# Side-chain replacements in a minibinder against a DUF7667 family protein

The target is a DUF7667 family protein from Brevibacillus borstelensis.

Target sequence: MPVVENRLLELVGFMLKRQLTHDEWRELKHCHTALVNKQWKLNCLLTMSQLAHISEDVEWQHDICREIDKLTLY

Starting binder sequence: NPFDGFSREQLLNMLEVVLKALRKSGGKISDEKILEALKPNLEFIAKMYGMSEEEQEEQEEEALKLIKKARKEVKKEKAAQ

Backbone model:
Amino acid sequence: MPVVENRLLELVGFMLKRQLTHDEWRELKHCHTALVNKQWKLNCLLTMSQLAHISEDVEWQHDICREIDKLTLY
Amino acid sequence: NPFDGFSREQLLNMLEVVLKALRKSGGKISDEKILEALKPNLEFIAKMYGMSEEEQEEQEEEALKLIKKARKEVKKEKAAQ
């Protein structure tokens, strides 16, 4: 599991027991932003794949699959 | 955390989708079809930031403006060829 995801889960675990410190809140915001942006980028590639399928452009479909593989490996 | 517009990174990612779709389709895909394909992405952001219905409407308007601007740019590119 990537470092950002592990830290987010750890911070949420802290929140179940106590208030987070100011620095821990800032860290939580950074983790949330990083994961949202990663998923947003993946979602954009999936949308592009849908549109590429409609266009029947096989080379473009293949390029998108390569980009998706890069994001989903870690 | 209120929505105050797409981030620069989010705009660039979305613009890449729209521009490639328009270039590859020769402009045949309509603005509405592109927006419809983007709606799951817009819903994802709305969920992640707890956006109100008003904020979601503003988000969709911003996305449609981006699509229209991208279409205009692609038309300019073709006219310059």

All structures here are predicted, and changes in binding are computed from them rather than measured.

## N to D at position 13 and K to E at position 33

Replacing binder N13 with D and K33 with E leaves predicted affinity about the same as in the parent sequence, the best design so far. In helix 1, D13 stays against target W40 and trades contact with target C44 for a salt bridge to target K41. In helix 2, E33 only grazes target L51. Neither replacement is kept.

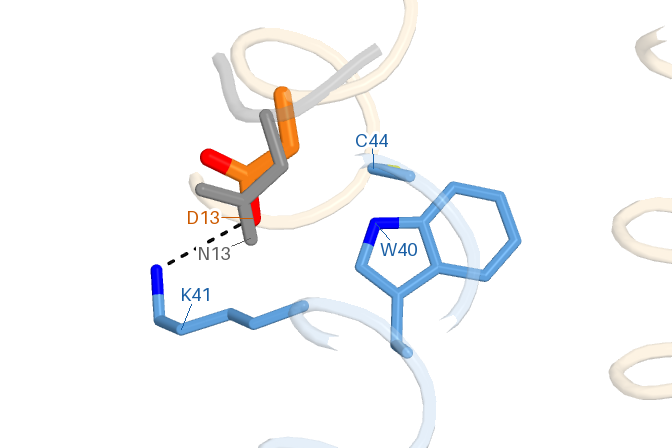
N to D at position 13 beside target W40, K41 and C44, with the old side chain gray, the new one orange and target residues blue. In every panel, a dashed line is a polar contact in that particular model; only those that persist from model to model count as bonds in the text.

## E to N at position 9

This helix 1 variant scores about level with the parent sequence and is set aside. N9 still touches target N37 but lacks the hydrogen bond that E9 makes to it, and binder F6 loses contact with target W40. Both interactions appear dispensable.

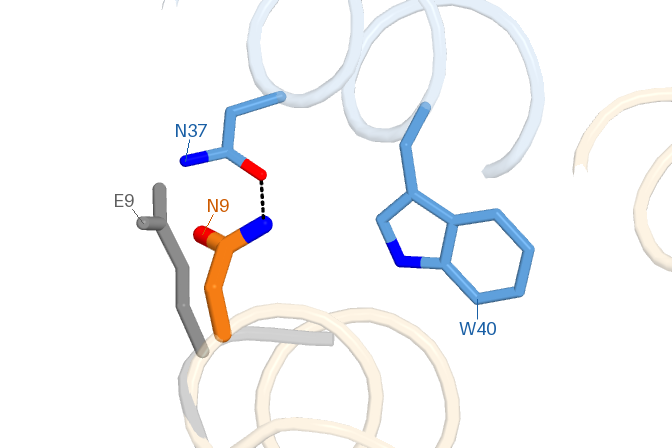
E to N at position 9, with target N37 and W40.

## F to V at position 44

Valine at this helix 2 position is predicted to weaken binding greatly, so F44 stays. The phenyl ring lies against target V36, Q39 and W40, a surface that valine is probably too short to cover. The variant cannot be placed reliably on the target, leaving its contacts unknown.

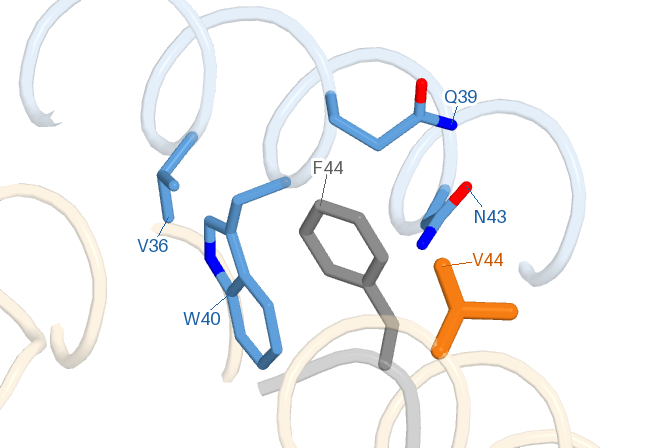
F to V at position 44, with target V36, Q39, W40 and N43.

## F to Y at position 6 and N to F at position 41

Together these replacements are predicted to destabilize the complex severely and are discarded. In the parent sequence, loop residue F6 touches target W40, while N41 in helix 2 sits against target W40 and N43 and hydrogen-bonds to target T47. Phenylalanine cannot supply that bond and may crowd the site, but the variant has no dependable binding geometry, and the two effects cannot be separated.

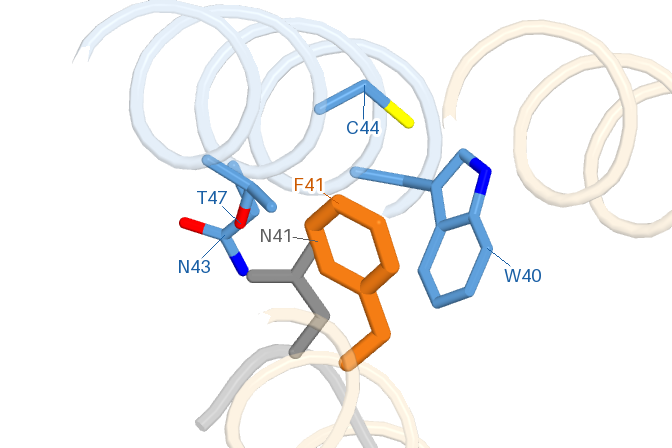
N to F at position 41, with target W40, N43, C44 and T47.

## E to D at position 9 and K to W at position 24

This helix 1 pair is expected to reduce affinity and is not adopted. The shorter D9 loses its hold on target N37. Binder K24 forms a salt bridge with target D57 and rests against target W60, whereas W24 meets target I54 and S55 instead. Losing the charge pair is a plausible cost, although D9 may contribute.

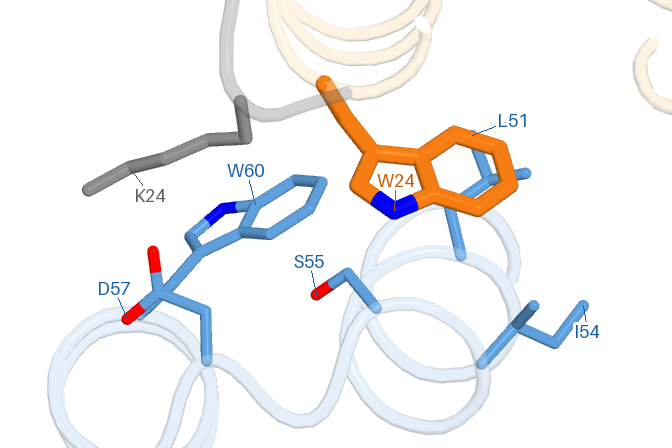
K to W at position 24, with target L51, I54, S55, D57 and W60.

## K to R at position 24

Arginine here is predicted to strengthen binding, and the variant becomes the parent sequence. Like lysine, R24 pairs with target D57 and lies against target W60, so the contacts alone do not explain the gain. Its flat, charged guanidinium group may be better suited to meeting a carboxylate and an indole ring at once.

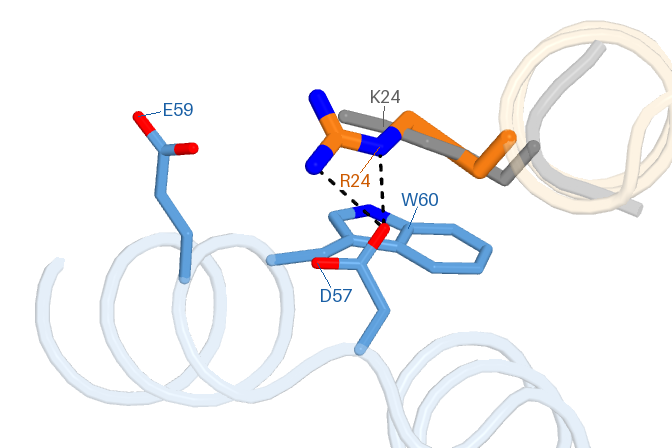
K to R at position 24, with target D57, E59 and W60.

## K to V at position 20 and A to I at position 37

The modelled interface deteriorates with this pair, which is dropped. In helix 1, V20 retains contact with target W60 but exchanges target M48 for L51. In helix 2, A37 touches target L51 and makes a backbone hydrogen bond to target T47, whereas I37 merely brushes T47. The added bulk may hold the helix away, though either replacement could be responsible.

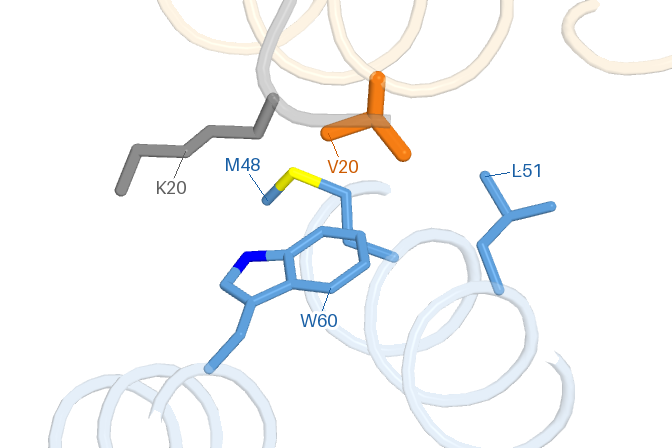
K to V at position 20, with target M48, L51 and W60.

## K to I at position 20

This variant is inferior by the score, and K20 is retained. I20 reaches target W60 but not target M48. Binder E16 also loses target M48, and binder N13 loses target C44, although binder E9 gains a salt bridge to target K41. Isoleucine and valine both branch close to the backbone, a shape that may fit this helical position poorly.

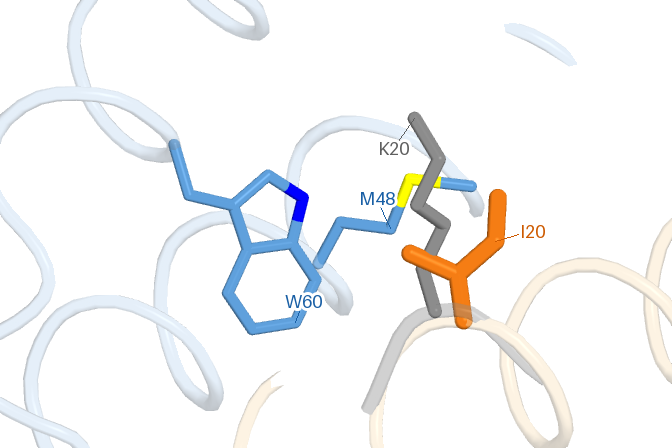
K to I at position 20, with target M48 and W60.

## P to L at position 40

Leucine at this helix 2 position is expected to enhance affinity and joins R24 in the parent sequence. Proline makes no consistent target contact, while L40 lies against target N43 and L46. Binder A37 gains contact with target Q50, and binder N13 gains a hydrogen bond to target W40 as binder Q10 loses its own. Added nonpolar coverage and a more regular helix are both plausible causes.

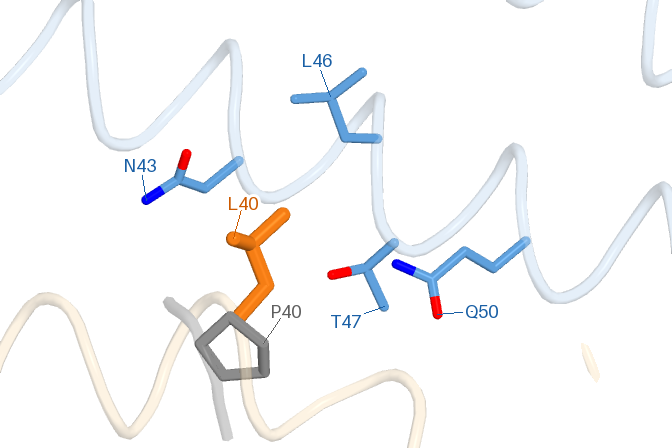
P to L at position 40, with target N43, L46, T47 and Q50.

## A to E at position 37 and N to Q at position 41

With these replacements the modelled interface deteriorates sharply, and neither is kept. E37 still touches target L51 but loses target Q50 and the backbone hydrogen bond to target T47. Q41 preserves the asparagine's contacts and adds target C44, yet binder L40 parts from target N43 and L46. One or both longer side chains may prevent helix 2 from seating closely.

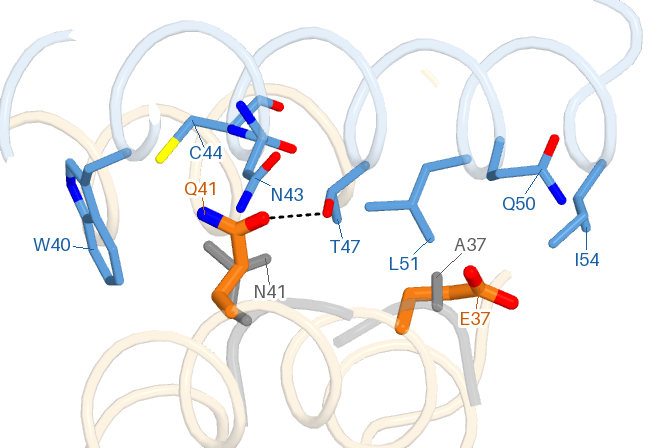
N to Q at position 41 and A to E at position 37, with target W40, N43, C44, T47, Q50, L51 and I54.

## N to V at position 41

This single replacement is predicted to weaken binding greatly and is rejected. No reliable bound arrangement emerges. Valine's side chain cannot reproduce the hydrogen bond from N41 to target T47, which suggests that the site beside target W40 and N43 favors a compact polar group.

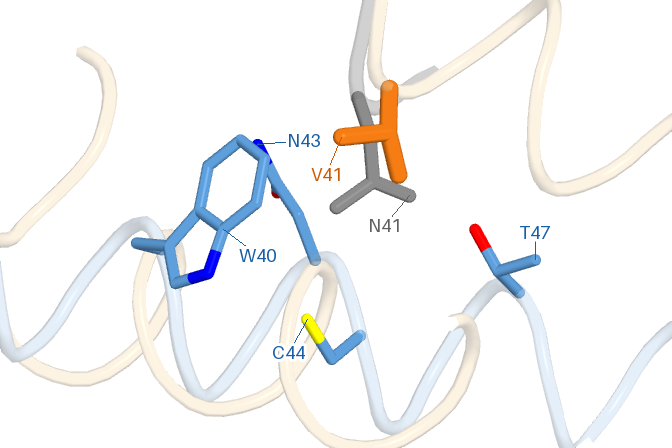
N to V at position 41, laid onto the parent sequence's pose, with target W40, N43, C44 and T47.

## N to D at position 13 and L to I at position 40

This combination is predicted to stabilize the complex, and both replacements enter the parent sequence. D13 keeps the hydrogen bond and packing with target W40 and adds a salt bridge to target K41. I40 covers target N43 and L46 as leucine does, and binder V17 gains contact with target T47. The charge pair may help, but it also forms in the earlier, neutral D13 variant, so neither replacement can take sole credit.

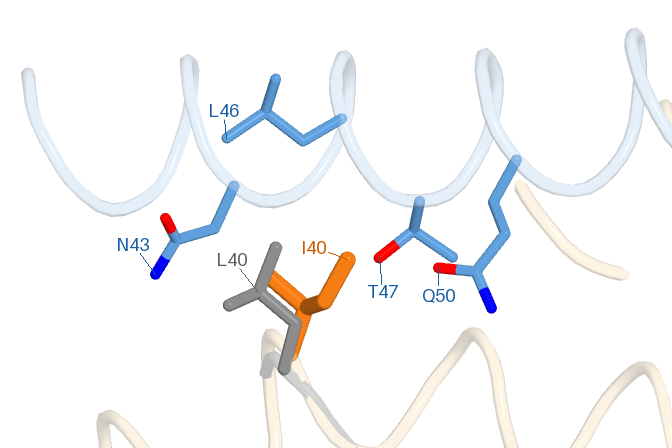
L to I at position 40, with target N43, L46, T47 and Q50.

## V to I at position 17 and K to A at position 20

Expected affinity is essentially unchanged by this helix 1 pair, and the parent sequence stands. I17 keeps target C44 and M48 but loses target T47, while A20 still touches target W60. In this setting, position 20 seems not to require a positive charge, consistent with shape being the problem for valine and isoleucine there.

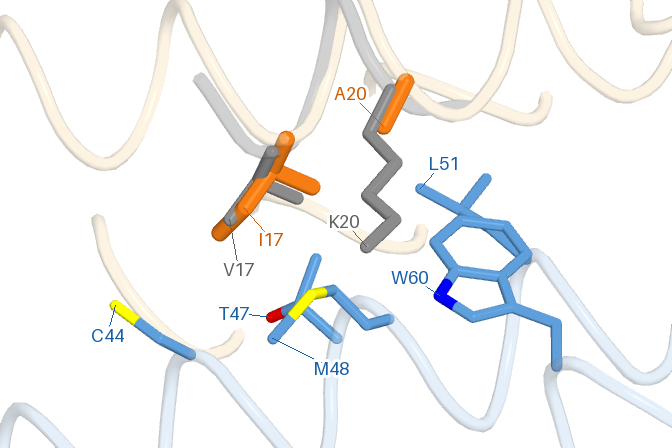
V to I at position 17 and K to A at position 20, with target C44, T47, M48, L51 and W60.

## K to E at position 33

Reversing this charge has little effect on predicted binding, so K33 remains. Either side chain rests against target I54, although binder I29 loses its contact with that residue in the variant. Neither forms a salt bridge to the target, which may explain the indifference to charge.

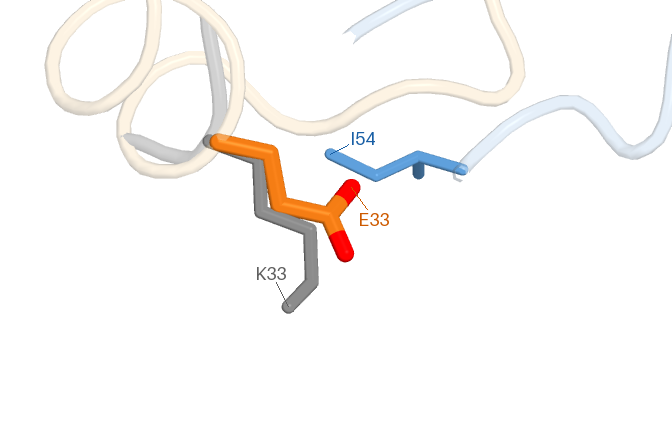
K to E at position 33, with target I54.

## K to E at position 33 and M to Q at position 48

The double variant is comparable to the parent sequence by the score and is not carried forward. E33 again meets target I54. In helix 2, binder M48 only skims target H32 and V36, and Q48 skims V36 alone, so there appears to be little packing to lose.

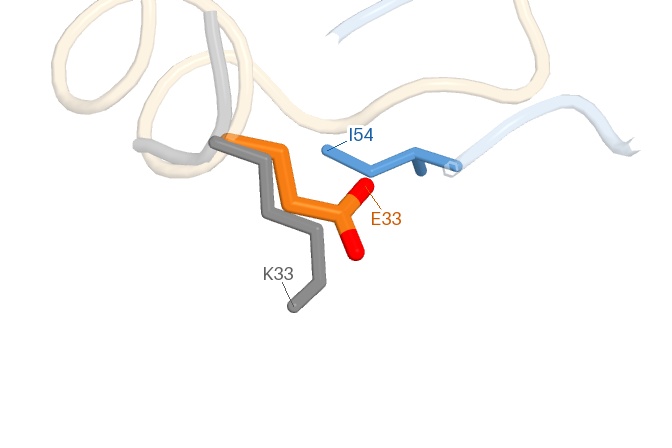
K to E at position 33 in the double variant, with target I54.

## M to Q at position 48

On its own, this replacement leaves the predicted stability of the complex about the same, and methionine stays. Q48 remains in marginal contact with target V36. Binder F6 loses target W40 and binder N41 loses target N43, without evident cost.

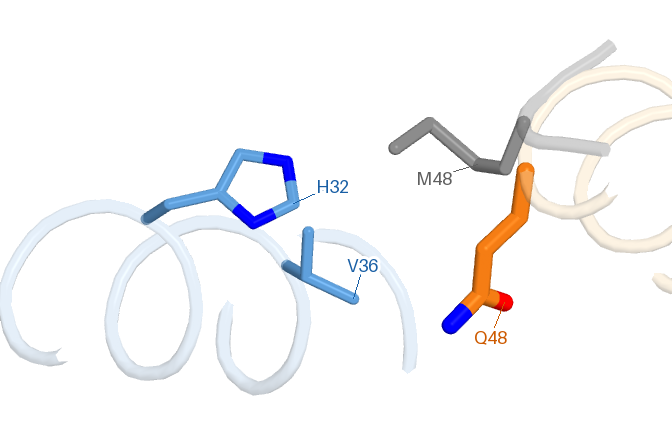
M to Q at position 48, with target H32 and V36.

## E to D at position 36

The modelled interface neither improves nor deteriorates appreciably, and E36 is retained. Both acidic side chains make only glancing contact with target Q50, suggesting that this helix 2 position is peripheral.

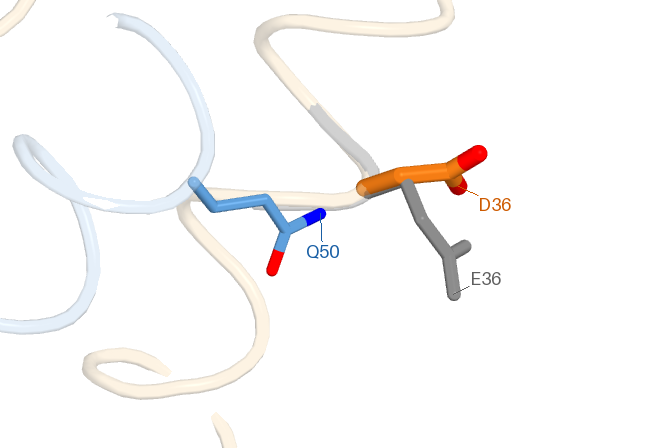
E to D at position 36, with target Q50.

## F to W at position 44

Tryptophan here is expected to reduce affinity and is not adopted. W44 meets target V36, Q39 and W40, just as phenylalanine does. Binder L38 and N41 gain contacts with target T47 and C44, respectively, but binder D13 loses its hydrogen bond to target W40. Taken with the valine variant, this suggests a site sized for a phenyl ring.

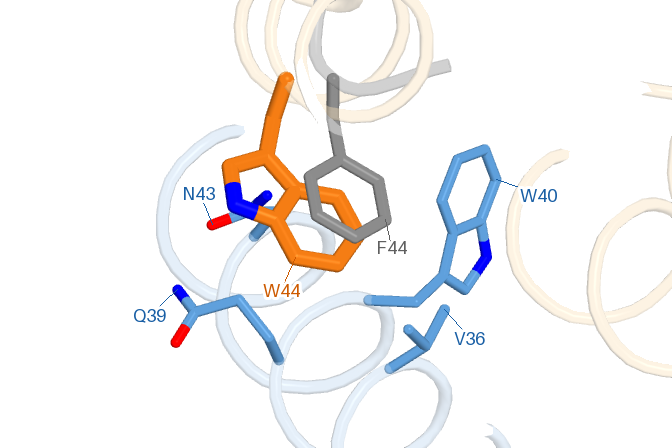
F to W at position 44, with target V36, Q39, W40 and N43.

## The final design and what the target favors

The best design carries N to D at position 13, K to R at position 24 and P to I at position 40. It is far superior to the starting design by the score, and its interface is predicted with confidence.

Final binder sequence: NPFDGFSREQLLDMLEVVLKALRRSGGKISDEKILEALKINLEFIAKMYGMSEEEQEEQEEEALKLIKKARKEVKKEKAAQ

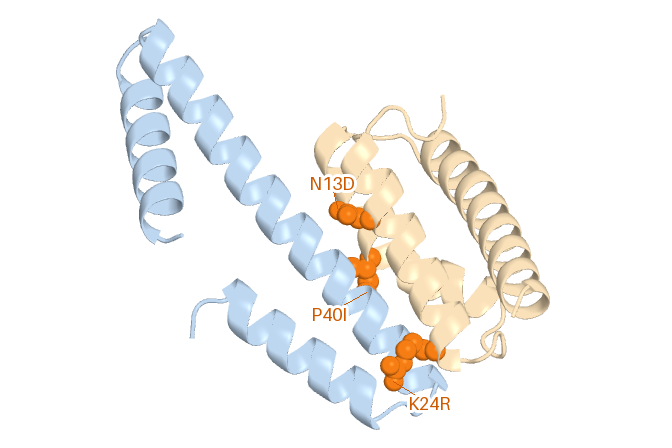
The final complex, with the target pale blue, the binder pale orange and side chains that differ from the start as orange spheres.

The predictions favor a binder that surrounds target W40, here with F6, Q10, D13, M14, N41, F44 and I45. On helix 2, they prefer phenylalanine at position 44, asparagine at 41 to hydrogen-bond with target T47, and isoleucine or leucine at 40 to cover target N43 and L46. A small residue at 37 probably helps, although that position is never varied alone.

On helix 1, the favored arrangement places an aliphatic residue at 17 against target C44 and M48, flanked by complementary charges: arginine at 24 for target D57 and, less certainly, aspartate at 13 for target K41. Binder positions 33, 36 and 48 tolerate the replacements tried.

The predictions disfavor valine or tryptophan at binder position 44, nonpolar residues at 41, proline at 40 and side chains branched near the backbone at 20. Paired replacements also caution against enlarging positions 37 and 41 or removing the positive charge at 24.